# Minibinder changes against a universal stress protein from Actinomycetes

The binder covered a largely helical surface of the target, a universal stress protein from Actinomycetes. Hydrophobic side chains lay among glutamates and an arginine, bordered by loops and a strand that offered backbone hydrogen bonds.

Target sequence: MDAQRTVLVGTDGSASSFTAVERAARLAADTRADLVIVCAYQPLSGPELVRAQEELGEEAYQVVGSAPAEESLRAARARAEAQGAAHVQLRAVEGDPVTVLVRVARECSADLLVVGNRGLRSLAGRLLGSVPADVARKAGVDVLIVHTT

Starting binder: EEEIIALLEELIEHAEDMSVQEIQRILYRIIRLVRQRRRLSRRVRRMLRKAARRVPKQFRTALRILANR

Predicted structure:
């Protein structure tokens, strides 16, 4: 049986996370795998949304909910396509980043989960940030941690 | 006002390294603090406009609206 392979990459919308997206896209292109790009978001509660709308009007949806994550995912898709990835799926998923990455990896039966190594700058230079380390412990699949800056 | 300034400094200094979630939470905290005030100082307005130039473009209009409040 010729099983289709899937590479999953997380982006948090930061500039450095797109390095991880580009690396994942190259791997997917080289191996003819599907690429899934996921971005976690946390919506505000109903009362918090109403408060944001009072100050921002209709622009509140551009600050809260899934819209900013969706915009970041479109940028990530453009980067991935420039690297040659042919089959790119985008997922904006509500939740904590670690939980979302692990859940989506299971849902899409990912063969490889790619994340950036953010967090080294905020510690004394030796530890992985909390998202990559937690993902590596919890994923249950091969994890590639891309060195970003 | 000092809390607003600290949050804006964080955006100005670090937005390109922040996640979407981090920026959203900081923006909501700023919105909450702005709602508590009748007027914003000239300094705060300038910092809101500066932060708008540093954040990803999907967040720029929100900061400009707050700067003109």

At the start, binder helices 2 and 4 covered target L56, V63 and P68, while binder R35 and R69 formed salt bridges with target E54 and E55. All structures and outcomes here were computed, with a predicted interface deciding each comparison in place of an assay.

## Q21E and I65N

Predicted affinity was lower than for the starting binder, which remained the working design. In helix 2, Q21 had hydrogen-bonded to the backbone of target A40 and G95, and in helix 4, I65 had rested on target L56 and E59. The mutant could not be placed reliably. Losing either a hydrogen-bond donor or a hydrophobic side chain may have been responsible.

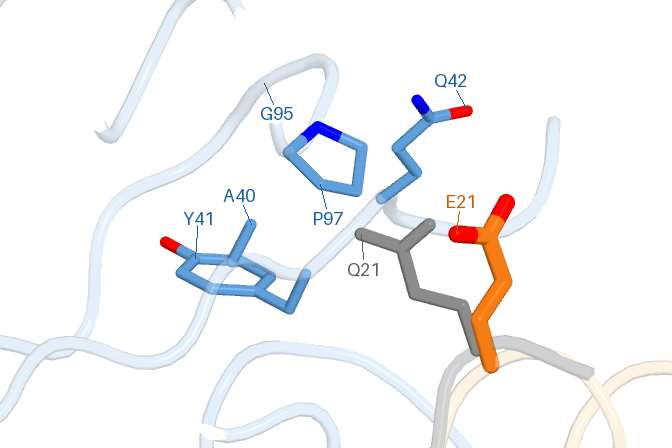
Q21E beside target A40, Q42 and G95, with the old side chain gray, the new one orange and target residues blue. Dashes in these pictures mark polar contacts in a single prediction; the text follows the consensus of the predictions, so the two can differ.

## Q58D

Predicted affinity was essentially unchanged, and Q58 was retained. This helix 4 glutamine had hydrogen-bonded to target S72 and the backbone of target P68. Aspartate lost both bonds and sat against target Q62 and the like-charged E71. New contacts elsewhere, including those of binder E22 with target S122 and L123, may have compensated.

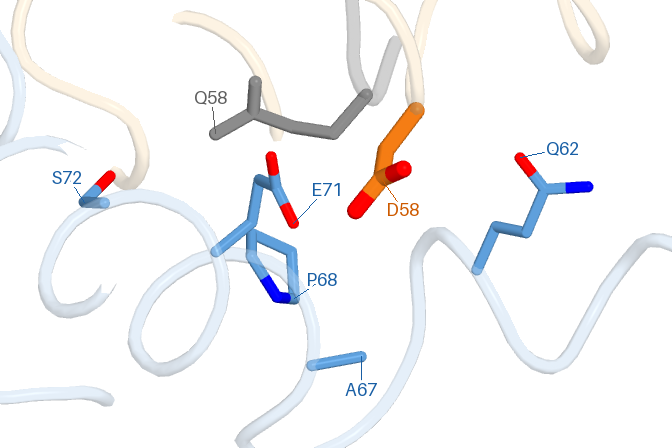
Q58D with target Q62, P68, E71 and S72.

## F59I and T61R

The calculation disfavored this pair, and it was dropped. In helix 4, F59 had lain against target P68 and T61 against target E59. With no dependable model of the mutant complex, the contacts could not explain the decline.

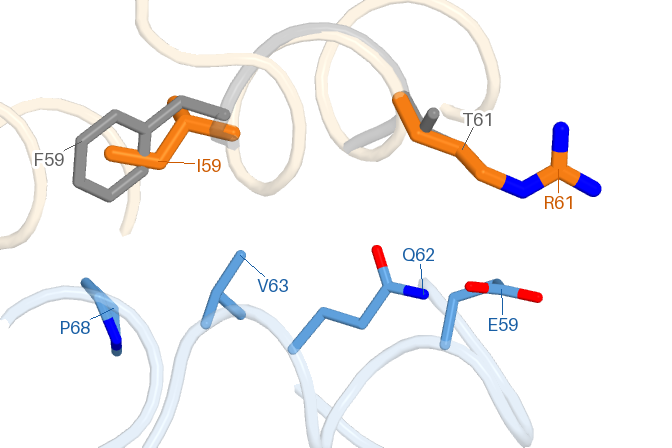
F59I and T61R near target E59, Q62, V63 and P68.

## D17E and R35Q

Predicted affinity increased, and this mutant became the working design. Binder position 17, in helix 1, only grazed the target with either side chain. In helix 2, R35 had paired with target E54 but also lay near the positive target R51. Glutamine kept a hydrogen bond to E54 without that repulsion, and binder I31 and R32 gained contact with target R51. Charge relief is a plausible cause, although neither change was tested alone.

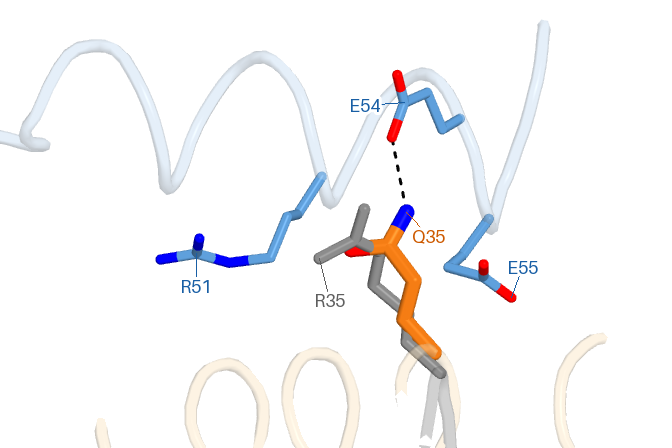
R35Q among target R51, E54 and E55.

## F59M and R69M

This mutant ranked far worse and was discarded. In the working design, F59 covered target V63 and P68, and the terminal R69 leaned on target E55. The mutant had no reliable placement, so the loss of the aromatic ring, the positive charge or both could have mattered.

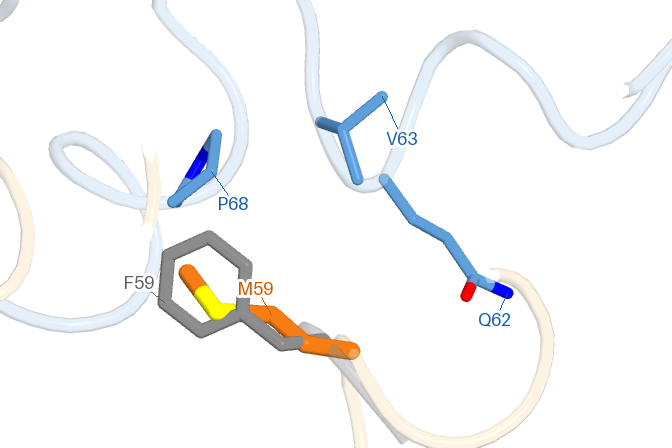
F59M beside target Q62, V63 and P68.

## M18L and Q35R

Predicted affinity decreased, so M18 and Q35 stayed. Binder loop position 18 just brushed target S14 before and after. Arginine at 35 restored the salt bridge to target E54 along with the like-charge approach to target R51, which lost its packing against binder I31 and R32. This fitted a preference for neutral glutamine, though the second change again prevented a clean attribution.

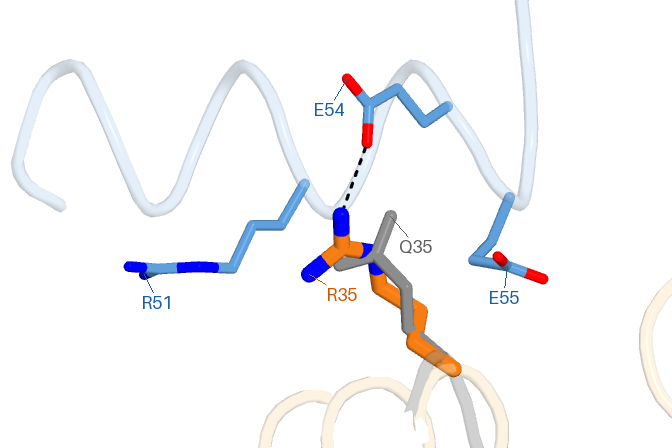
Q35R with target R51, E54 and E55.

## R32M

The change ranked worse and was not kept. In helix 2, R32 had touched target R51 despite their shared charge. Methionine kept the contact and removed the repulsion, but binder I31 and Q35 stopped packing against R51, and binder Y28 lost a hydrogen bond to the backbone of target V63. These shifts may have outweighed any charge relief.

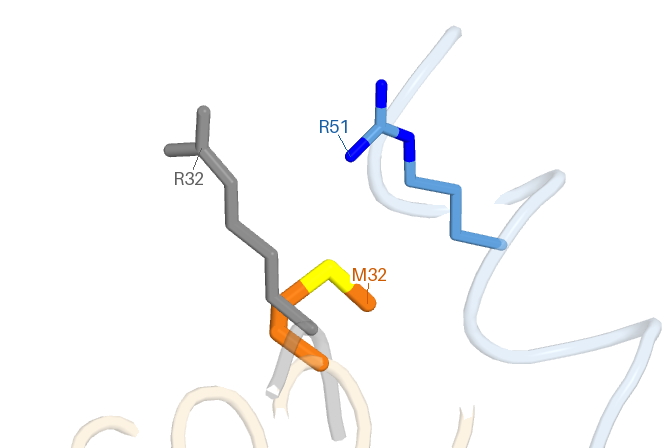
R32M next to target R51.

## A62V

Predicted affinity was much lower, and alanine was retained. A62, in helix 4, had sat against target L56. No trustworthy arrangement emerged with valine. Its branched side chain may have been too bulky for the space, and valine also suits helices less well than alanine.

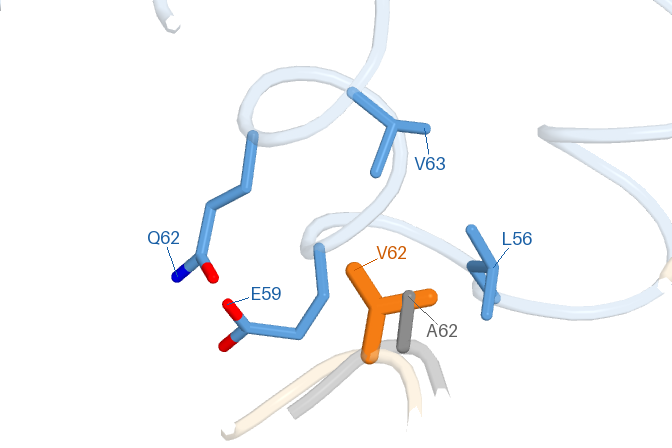
A62V near target L56, E59, Q62 and V63.

## Y28F

The calculation favored this change, which joined the working design. In helix 2, Y28 had contacted target L44 and V63 and hydrogen-bonded to the V63 backbone. Phenylalanine gave up the bond but kept both contacts and also reached target E48 and A52. Without its hydroxyl, the ring probably settled more easily into this largely nonpolar patch.

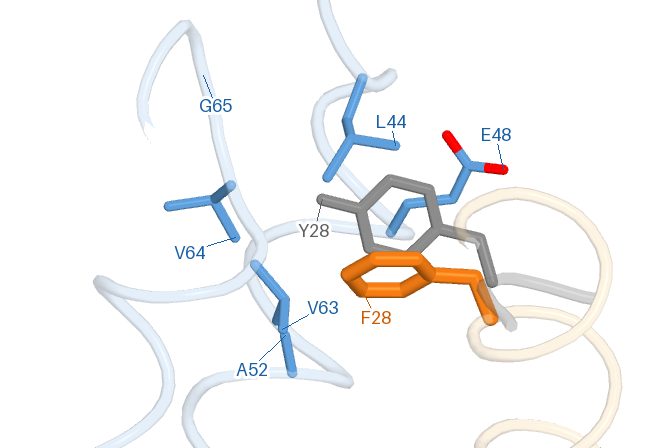
Y28F among target L44, E48, A52 and V63.

## F28E

Predicted affinity decreased sharply, leaving F28 in place. Glutamate still touched target L44 and E48, but it lost target A52 and V63 and brought a negative charge close to E48. Reduced hydrophobic cover and repulsion likely both contributed.

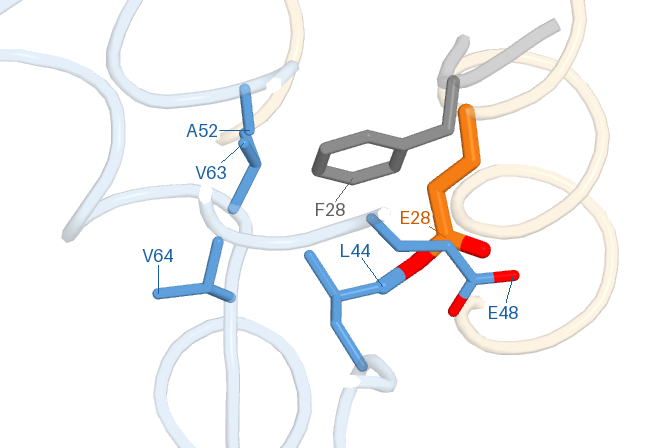
F28E among target L44, E48, A52 and V63.

## S19D and Q24R

The mutant ranked about level with the working design and was not adopted. In helix 2, Q24 had hydrogen-bonded to the backbone of target V63, and arginine added bonds to the backbone of target Q42 and G65. In the preceding binder loop, aspartate kept serine's contact with target D12 but set like charges together. A gain and a penalty may have cancelled.

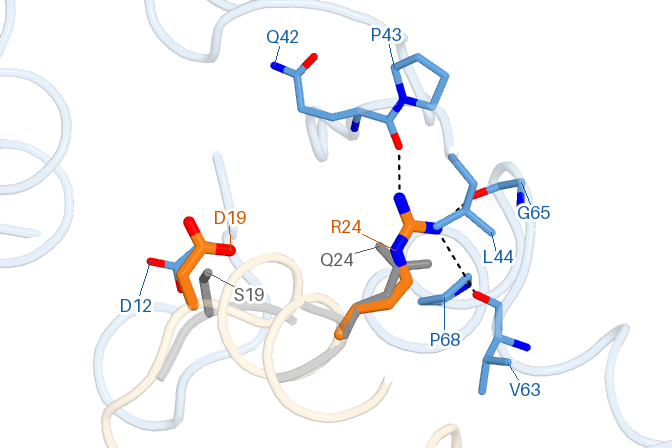
S19D and Q24R with target D12, Q42, V63 and G65.

## E17D and R69F

Predicted affinity was lower, and neither change was carried forward. Binder position 17 stayed at the fringe, near target S14 and R121. Phenylalanine at 69 still touched target E55 but could not replace arginine's salt bridge to it. That loss seems the likelier cause, though it was not isolated.

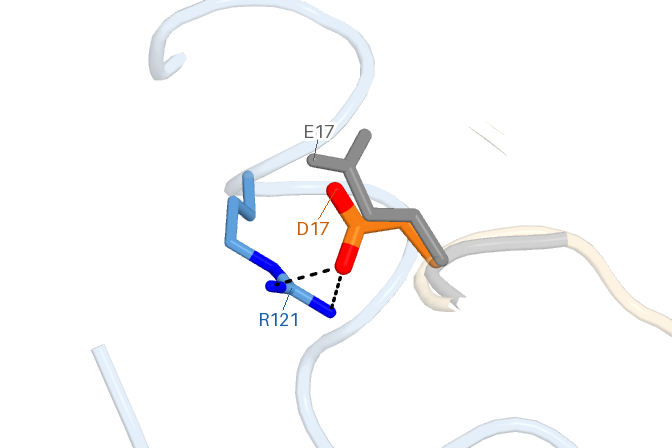
E17D near target R121.

## K57Y

This change was strongly disfavored by the calculation and set aside. K57, in helix 4, had lain along target E71 and formed a salt bridge with it. The mutant's position on the target was uncertain, but a bulky neutral ring would be a poor substitute in that charge pair.

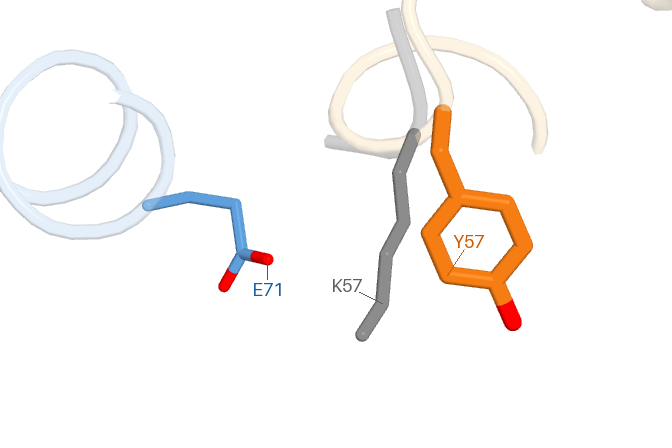
K57Y beside target E71, with the mutant laid onto the working design's pose.

## I31H and R69I

The pair ranked far worse, and the working design stood. In helix 2, I31 had nestled against target R51, E55 and L56, while R69 had paired with target E55. No reliable complex was predicted. A polar ring beside L56, the missing salt bridge or both may explain the result.

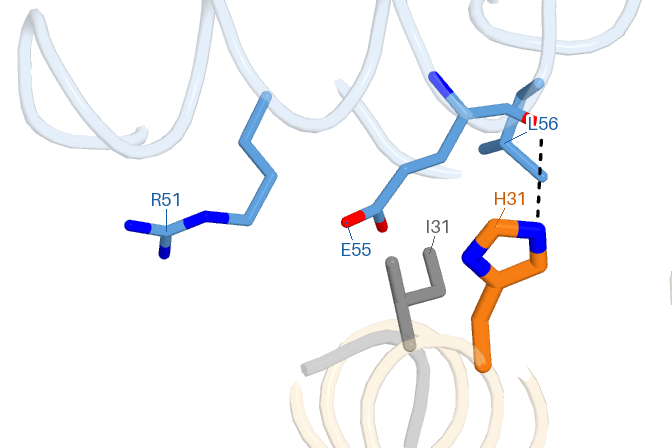
I31H with target R51, E55 and L56.

## S19L

Predicted affinity decreased greatly, so serine stayed. Leucine kept the contact with target D12 and added target P97 and L120. However, the backbone hydrogen bond between binder E16 and target A15 disappeared, as did the contact of binder F28 with target E48. The larger side chain may have pushed the neighboring backbone out of position.

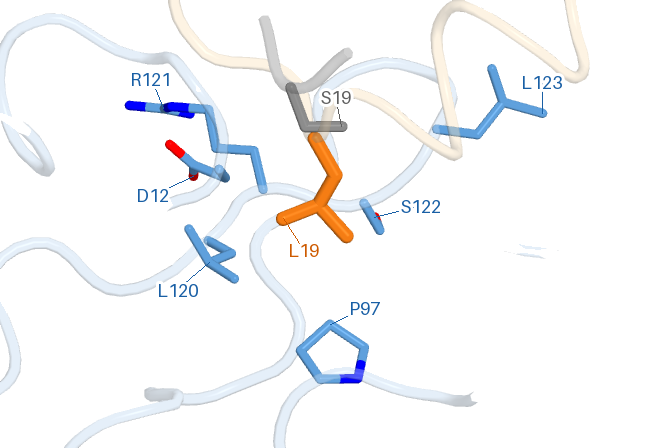
S19L near target D12, P97 and L120.

## Q21N

Predicted affinity was higher, and the change was kept. Q21 had reached the target backbone in the starting binder, but in the working design it only skimmed target Q42. Asparagine hydrogen-bonded to the backbone of target A40, suggesting that the shorter amide fitted better against this strand.

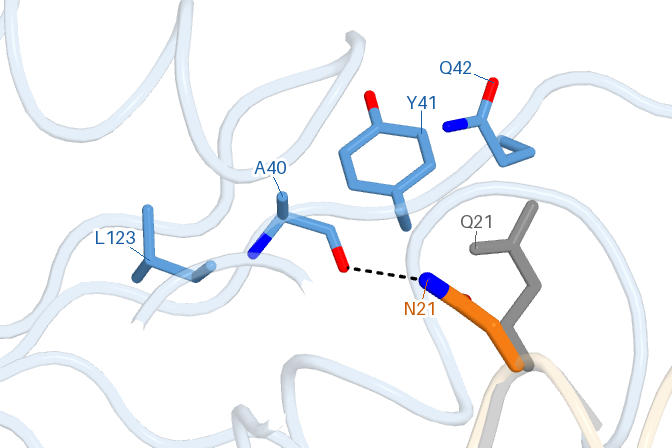
Q21N beside target A40, Y41 and Q42.

## D17E, Q21N, Y28F and R35Q together

The best design overall carried these four changes. It ranked far better than the starting binder, and its interface was predicted with confidence.

Final binder: EEEIIALLEELIEHAEEMSVNEIQRILFRIIRLVQQRRRLSRRVRRMLRKAARRVPKQFRTALRILANR

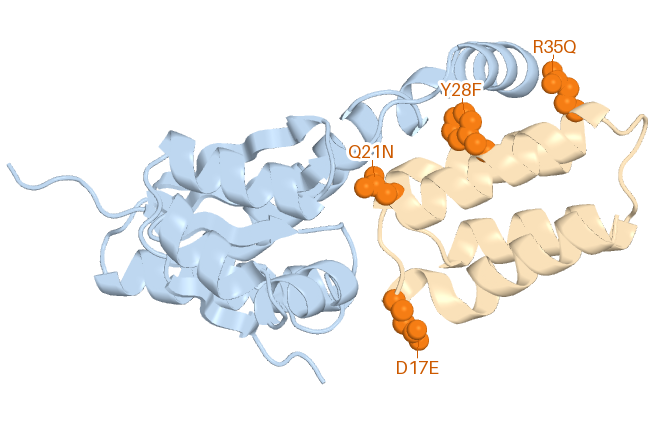
The whole final complex, with the target pale blue, the binder pale orange and side chains that differ from the start as orange spheres.

## What the target wants from a binder

The predictions favored a hydrophobic center, with binder V20, L27, F28, I31, F59, A62, I65 and L66 covering target L44, A52, L56, V63 and P68. Single changes supported phenylalanine at 28 and a small side chain at 62. The evidence for I31, F59 and I65 came only from paired changes.

Around that center, the calculation preferred a short amide at binder 21 for the backbone of target A40, a small residue at 19 beside target D12, lysine at 57 for target E71, and arginine over methionine at 32. Paired changes also pointed to neutral glutamine at binder 35, between target R51 and E54, and to arginine at 69 for target E55.

The predictions argued against hydrophobic bulk at binder 19 or 62, a negative charge at 28, and loss of the salt bridge at 57 and probably that at 69.